Antibody variants against chloroplast initiation factor IF-1

The only histidine in the site lay on a strand, between a proline-rich stretch and an acidic turn. The target was chloroplastic translation initiation factor IF-1 from Euphyllophyta, and the binder was an antibody Fv. Every structure and verdict here came from prediction, and no affinity was measured.

Target: MKEQKLIHEGLITESLPNGTPPPVHLDNEDLILGYISGEIRRSLIRILLGDRVKIEISRYDSTRGRIIYRLRNKDSSD

Starting antibody: VH: EVQLQQSGAELVKPGASVKLSCTASGFSITRTVIHWVKQRPEQGLEWIGRINPGKGITRYDPKFQGKATITADTSSNSAYLQVSSLTSEDTAVYYCARLGILRVALDYWGQGTSVTVSS VL: DIQMTQTTSSLSASLGDRVTISCRASQDIYKAVNWYQQKPDGTVKLLIYYANNLQSGVPSRFSGSGSGTDYSLTISNLEQEDVATYFCQQWLGRFATFGGGTKLEIK

Backbone model:
């Protein structure tokens, strides 16, 4: 059976020190912990307070999700 | 000054419904999330659910699904809790609280509304 | 669903004591826990958020700690105004849940 994963969008609402997974306030108002995918980490993409992200959540663990993409809805040229 | 002012005490009959109000001042409820919490006499706190009034999105603890209804009226800067089909188990103090700027904790609480269900 | 357990329902201590109140989660919650104080008159206020961060305006004699499933609130140098019931609360996922509370009395 294939694991079903759902893609959500959310807002990084807190910047925490020392590699602590940031809280992500999902658009459905759930508050989960986001961890950064290996692809984002290898690409040196920084996830900052106020960023919107796409996050992959397994139906088996709704408390954590994998941040797979940073949405570019901040100002200034990227 | 941030405040959540709740409606006054209620004495209601079994089988009826009650609608409790929570009016915010010092901030707009459209910029936050309002939670509702139940406390039966000499018991602990039970989370009922929450509403984002700006988006109209609600979430309930499964124990309260179908029992509680959370709504908001942004023009009056108020949130509401309706409790239906009242029984003695619904006799409690009901609190509203806001999700704070850090968005992980309930930083301001209303004073609570006492509901007594009597036959 | 994540359950929060405070096995000690009441606690009696003397002024000046150091008191530790425990809270256990049914699964790892990655420090996603807050602590609240409810005074005898029913007033509730936030003390500690995200396991160990002191809320603004809360005396520094309050502190939080823990990881994994085990968390605690410590009150050093206990004062009369600390007579209250203390609740832990997890905030991870779809629901929030509270511990059963620990009532603190001063003898």

Numbering ran sequentially along each chain. Antibody residues are marked heavy-chain or light-chain, and unmarked residues belong to the target. Each variant was compared with the parent, the best design up to that point.

The first variant combined light-chain Y49W in the framework with light-chain N52Q in CDR-L2. Neither original residue had a steady target contact. It was expected to bind about as well as the parent, which was kept. The tryptophan reached E14, to no evident benefit, and the glutamine found no partner.

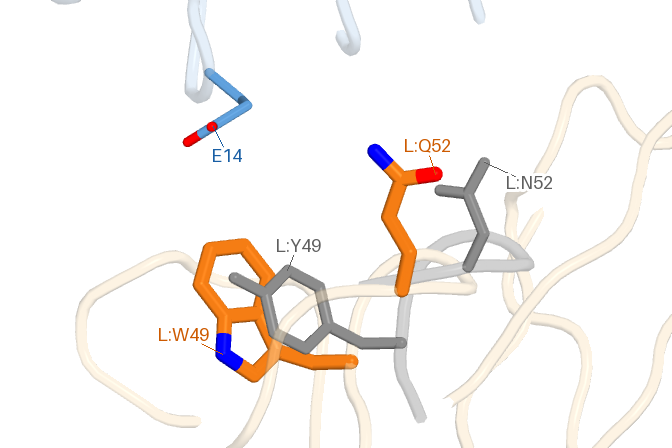
Light-chain Y49W and N52Q near E14, with old side chains in gray, new ones in orange and target residues in blue. Each close-up shows one of several predicted models, with close polar atoms joined by dashes; the text goes by what most predictions agree on, which may be fewer bonds.

Light-chain Y49W was then paired with light-chain G93Y in CDR-L3, where the glycine made a backbone hydrogen bond with L31. This was expected to be a weaker binder and was dropped. The model could not place it reliably, so no contacts explained the loss.

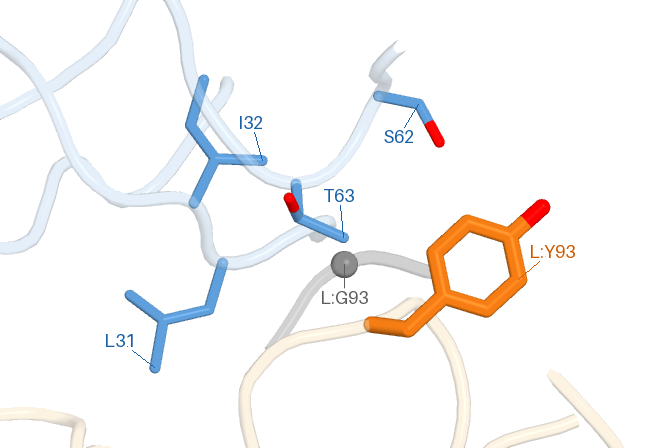
Light-chain G93Y with L31, I32, S62 and T63.

In CDR-H3, heavy-chain L99Q replaced a leucine that grazed H25, and heavy-chain A105Y an alanine with no steady contact. The variant was expected to be a much stronger binder and became the parent. The new side chains only brushed L31 and E14, respectively. However, heavy-chain I101 now packed against H25 and hydrogen-bonded to it through its backbone, while heavy-chain R103 left T13 and H25. Heavy-chain R59 gained a bond to the N28 backbone, and heavy-chain R50 lost its salt bridge to D30. The pair probably worked by reseating the loop.

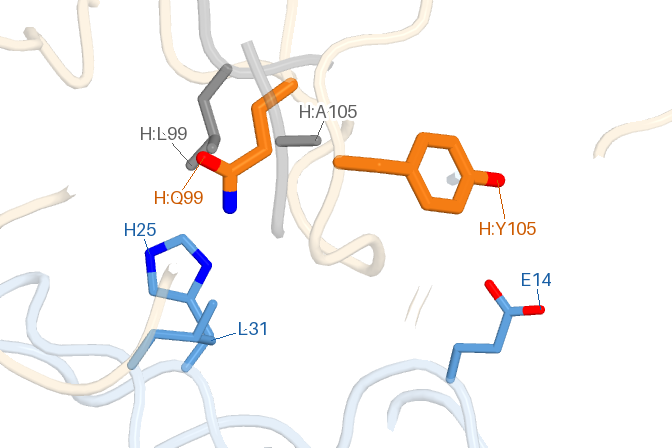
Heavy-chain L99Q and A105Y with E14, H25 and L31.

Heavy-chain Y105A removed the tyrosine beside E14, together with light-chain Y30F and Y50F. Light-chain Y30 had rested on L33 and R64, and light-chain Y50 on L16, T20 and P23, with a hydrogen bond to the P21 backbone. A much weaker binder was expected, and the parent stayed. Both phenylalanines kept the packing, but the P21 bond vanished, as did the contacts of heavy-chain I101 with H25 and heavy-chain L102 with L11. The missing hydroxyl or a loosened CDR-H3 could have been responsible.

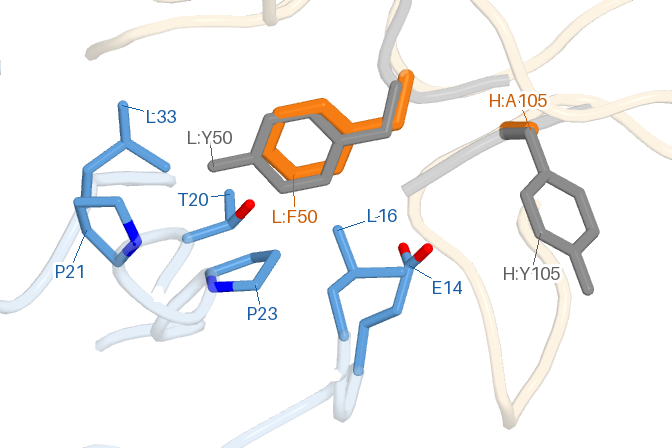
Light-chain Y50F and heavy-chain Y105A with E14, L16, P21 and P23.

Light-chain N52Q and N53M replaced asparagines that grazed N18 and packed on L16, respectively. Expected to be a stronger binder, this variant became the parent. Both new residues lay against L16, the methionine also covered P17, and light-chain Y50 traded T20 for S15. A flexible, nonpolar side chain plausibly suited this leucine-proline patch.

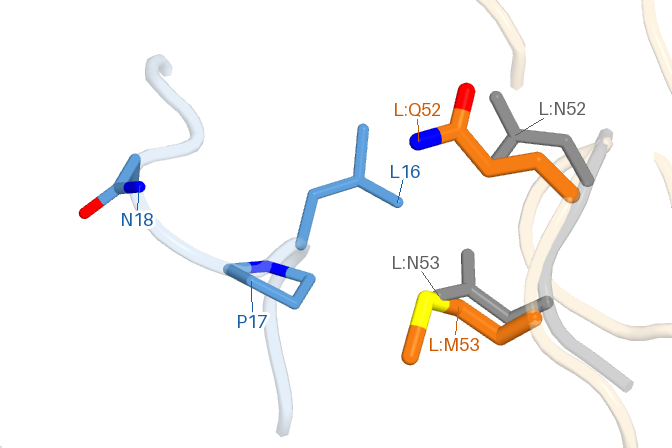
Light-chain N53M and N52Q with L16, P17 and N18.

Heavy-chain N52R in CDR-H2 came with light-chain L92F and G93P. The asparagine had hydrogen-bonded to E29, the leucine had contacted I32, L33 and T63, and the glycine had bonded to L31. The combination was expected to be a far weaker binder and was discarded, with no dependable pose. Proline lacks an amide hydrogen and may have disrupted the backbone pairing, though the other replacements could also have hurt.

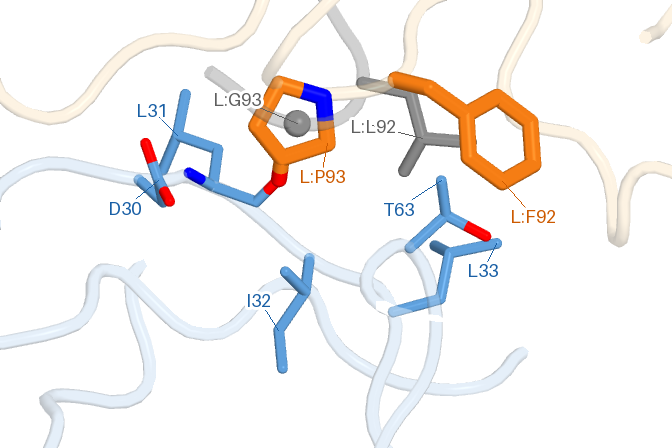
Light-chain L92F and G93P with D30, L31, I32, L33 and T63.

Heavy-chain V104W enlarged a valine seated on P23 and L31, while light-chain G93R replaced the glycine bonded to L31. The prediction was for a much weaker binder, so neither was kept. The binding geometry was unresolved, but tryptophan may have been too bulky for the valine's space.

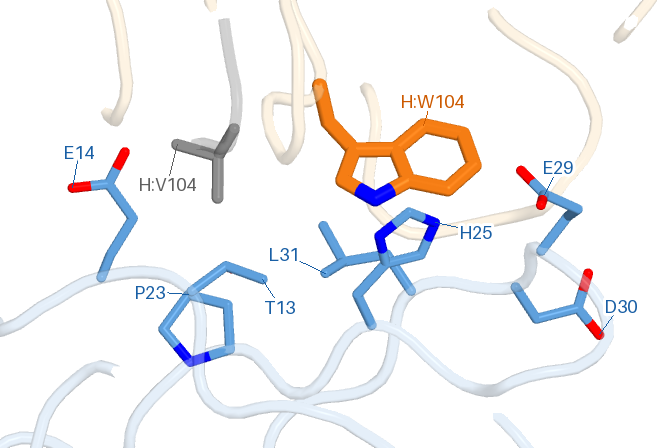
Heavy-chain V104W with nearby P23, H25 and L31.

Heavy-chain G100E, at a position without steady contact, accompanied light-chain Q52N, which shortened a side chain lying on L16. Expected binding was essentially unchanged, and the parent stood. The glutamate found no partner, the asparagine only skimmed L16, and heavy-chain V104 slipped off L31. This suggested that the methionine had supplied most of the earlier CDR-L2 gain.

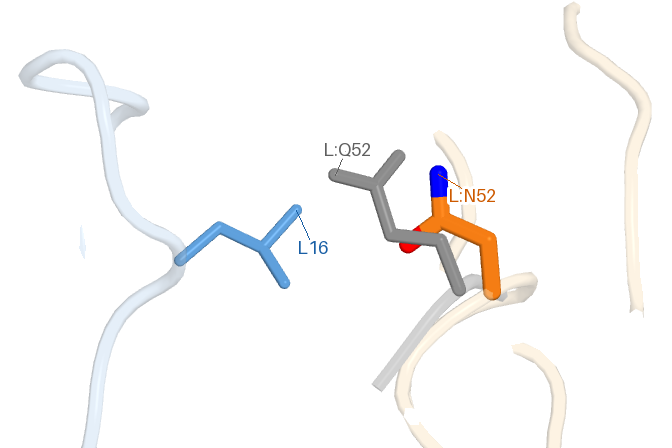
Light-chain Q52N beside L16.

Heavy-chain Q99M and light-chain R94D changed residues in faint contact with L31 and D30, respectively. This pair was expected to make a far weaker binder and was set aside. No trustworthy pose emerged. Aspartate may have been repelled by D30, or methionine may have unsettled CDR-H3.

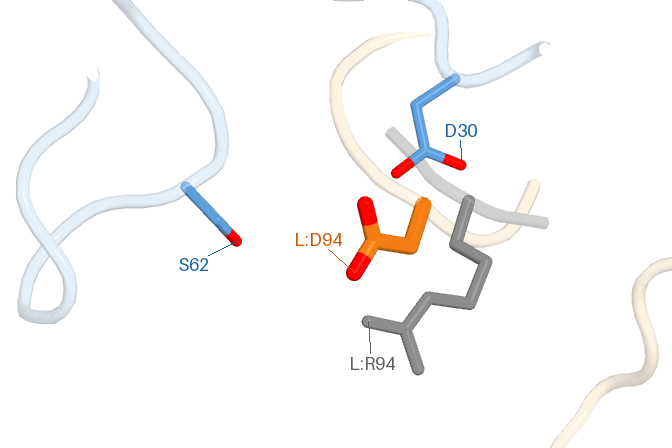
Light-chain R94D with D30 and S62.

Heavy-chain L102G removed a side chain packed on L11, L49 and G50, at a residue whose backbone bonded to E14. With it came light-chain L92P, at the contact with I32, L33 and T63, and light-chain R94P, beside D30. The result was expected to be a weaker binder and was not retained. The glycine offered only a backbone bond to T13, light-chain P92 missed I32, and heavy-chain I101 lost its H25 bond. Uncovering the hydrophobic patch was one likely cost.

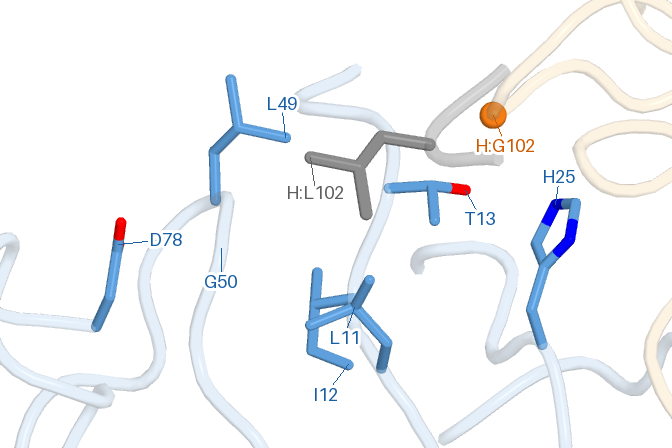
Heavy-chain L102G with L11, T13, L49 and G50.

Heavy-chain R59H replaced an arginine bonded to the N28 backbone and salt-bridged to D30, and light-chain W91Y a tryptophan spanning P23, L31 and L33. A far weaker binder was expected, leaving the parent in place. The pose was uncertain, but histidine's shorter reach and usual lack of charge, or tyrosine's smaller ring, could have mattered.

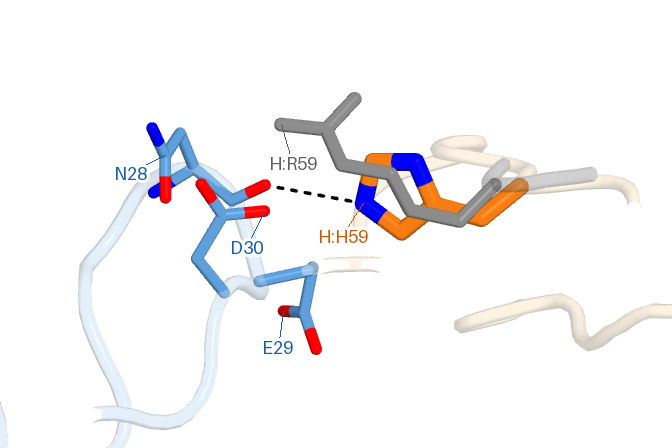
Heavy-chain R59H with N28, E29 and D30.

Heavy-chain I101L altered the residue on H25, and light-chain Y49S removed a tyrosine that by now packed against and hydrogen-bonded to E14. The variant was expected to be an equivalent binder, and the parent was kept. Leucine preserved the backbone bond to H25 without the packing, and serine made no steady contact. Both original side chains seemed dispensable.

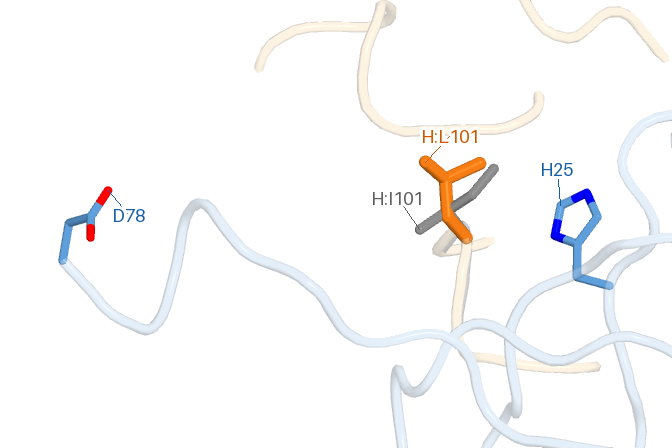
Heavy-chain I101L with H25 and D78.

Heavy-chain R50Y, light-chain Y49K and light-chain G93N replaced residues hydrogen-bonded to the E29 backbone, E14 and L31, respectively. Together they were expected to give a much weaker binder and were dropped. With no credible pose the cause was unclear, although losing a positive charge beside the acidic turn was a candidate.

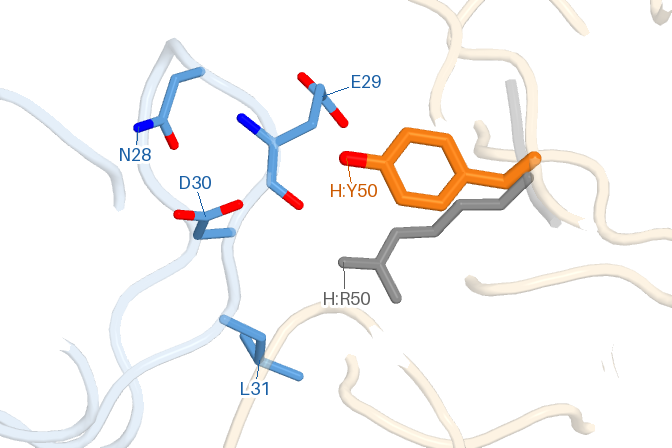
Heavy-chain R50Y, laid onto the parent's pose, with N28, E29, D30 and L31.

Heavy-chain I57S and light-chain Y30S put serines in place of an isoleucine on E29 and a tyrosine on L33 and R64. This variant was expected to be a much weaker binder, and the parent remained. The serines hydrogen-bonded to E29 and R64, and light-chain D28 gained a salt bridge to R64. These exposed polar contacts apparently could not repay the lost packing.

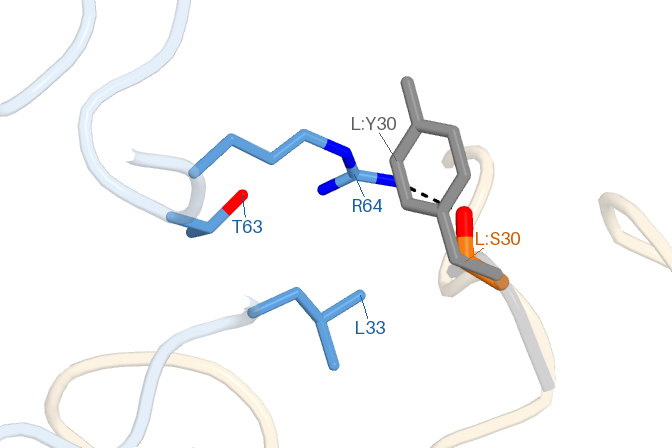
Light-chain Y30S with L33, T63 and R64.

Heavy-chain G100E, light-chain Y49W and light-chain G93Y were combined, at positions that had touched nothing steadily, E14 and L31, respectively. The outcome was expected to be a stronger binder, and it became the parent. The new tyrosine kept the L31 backbone bond and added packing on D30, S62 and T63. The tryptophan lay on E14, heavy-chain Y105 gained a hydrogen bond to E14, and the glutamate stayed free. The same light-chain pair had fared worse on the starting design, so its value probably depended on the changes in CDR-H3 or CDR-L2.

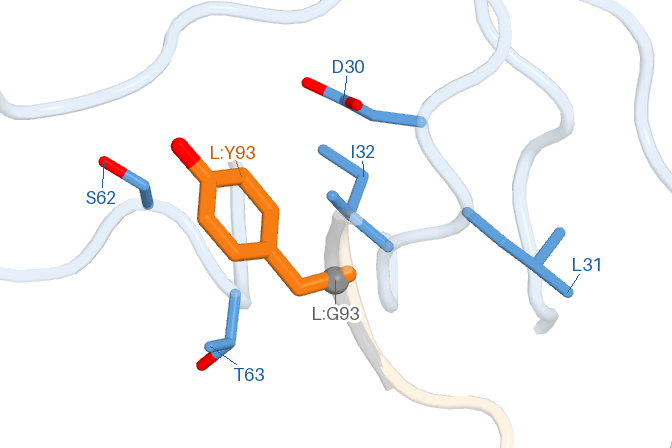
Light-chain G93Y with D30, L31, I32, S62 and T63.

Heavy-chain I101P and L102I changed the residues on H25 and on L11, L49 and G50, while light-chain R94Y replaced an arginine now salt-bridged to D30. Expected to be a far weaker binder, the variant was discarded. The backbone bonds to H25 and E14 survived, but isoleucine packed only on L49, the new tyrosine had no steady contact, and heavy-chain Y105 lost its E14 bond. Poorer hydrophobic coverage and the missing charge were both plausible causes.

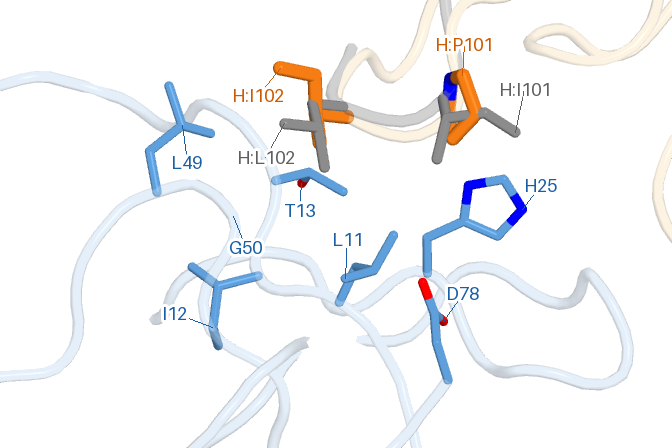
Heavy-chain L102I and I101P with L11, H25, L49 and G50.

The best design carried heavy-chain L99Q, G100E and A105Y and light-chain Y49W, N52Q, N53M and G93Y. Its interface was modelled with confidence, and it was expected to be a much stronger binder than the starting antibody.

Final antibody: VH: EVQLQQSGAELVKPGASVKLSCTASGFSITRTVIHWVKQRPEQGLEWIGRINPGKGITRYDPKFQGKATITADTSSNSAYLQVSSLTSEDTAVYYCARQEILRVYLDYWGQGTSVTVSS VL: DIQMTQTTSSLSASLGDRVTISCRASQDIYKAVNWYQQKPDGTVKLLIWYAQMLQSGVPSRFSGSGSGTDYSLTISNLEQEDVATYFCQQWLYRFATFGGGTKLEIK

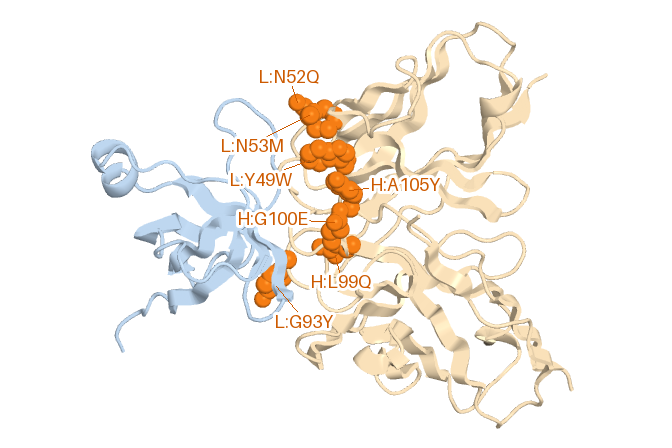
The final complex, with the target in pale blue, the antibody in pale orange and changed side chains as orange spheres.

The predictions favored positive and hydrogen-bonding side chains around the acidic D27 to D30 turn: heavy-chain R50, N52, K55 and R59, and light-chain R94. They favored a CDR-H3 with heavy-chain Q99 and Y105, backbone bonds to H25 and E14, heavy-chain L102 over L11 and L49, and compact heavy-chain V104 on P23 and L31. Elsewhere they favored aromatic or nonpolar cover: light-chain Y30, W91 and L92 around L33, light-chain Y50 and M53 around L16, and, in this setting, light-chain Y93 paired with the L31 backbone. They disfavored stripping positive charge near D30, shrinking packing residues to serine or glycine, and adding prolines to the contact loops, although each of these was tried only alongside other replacements.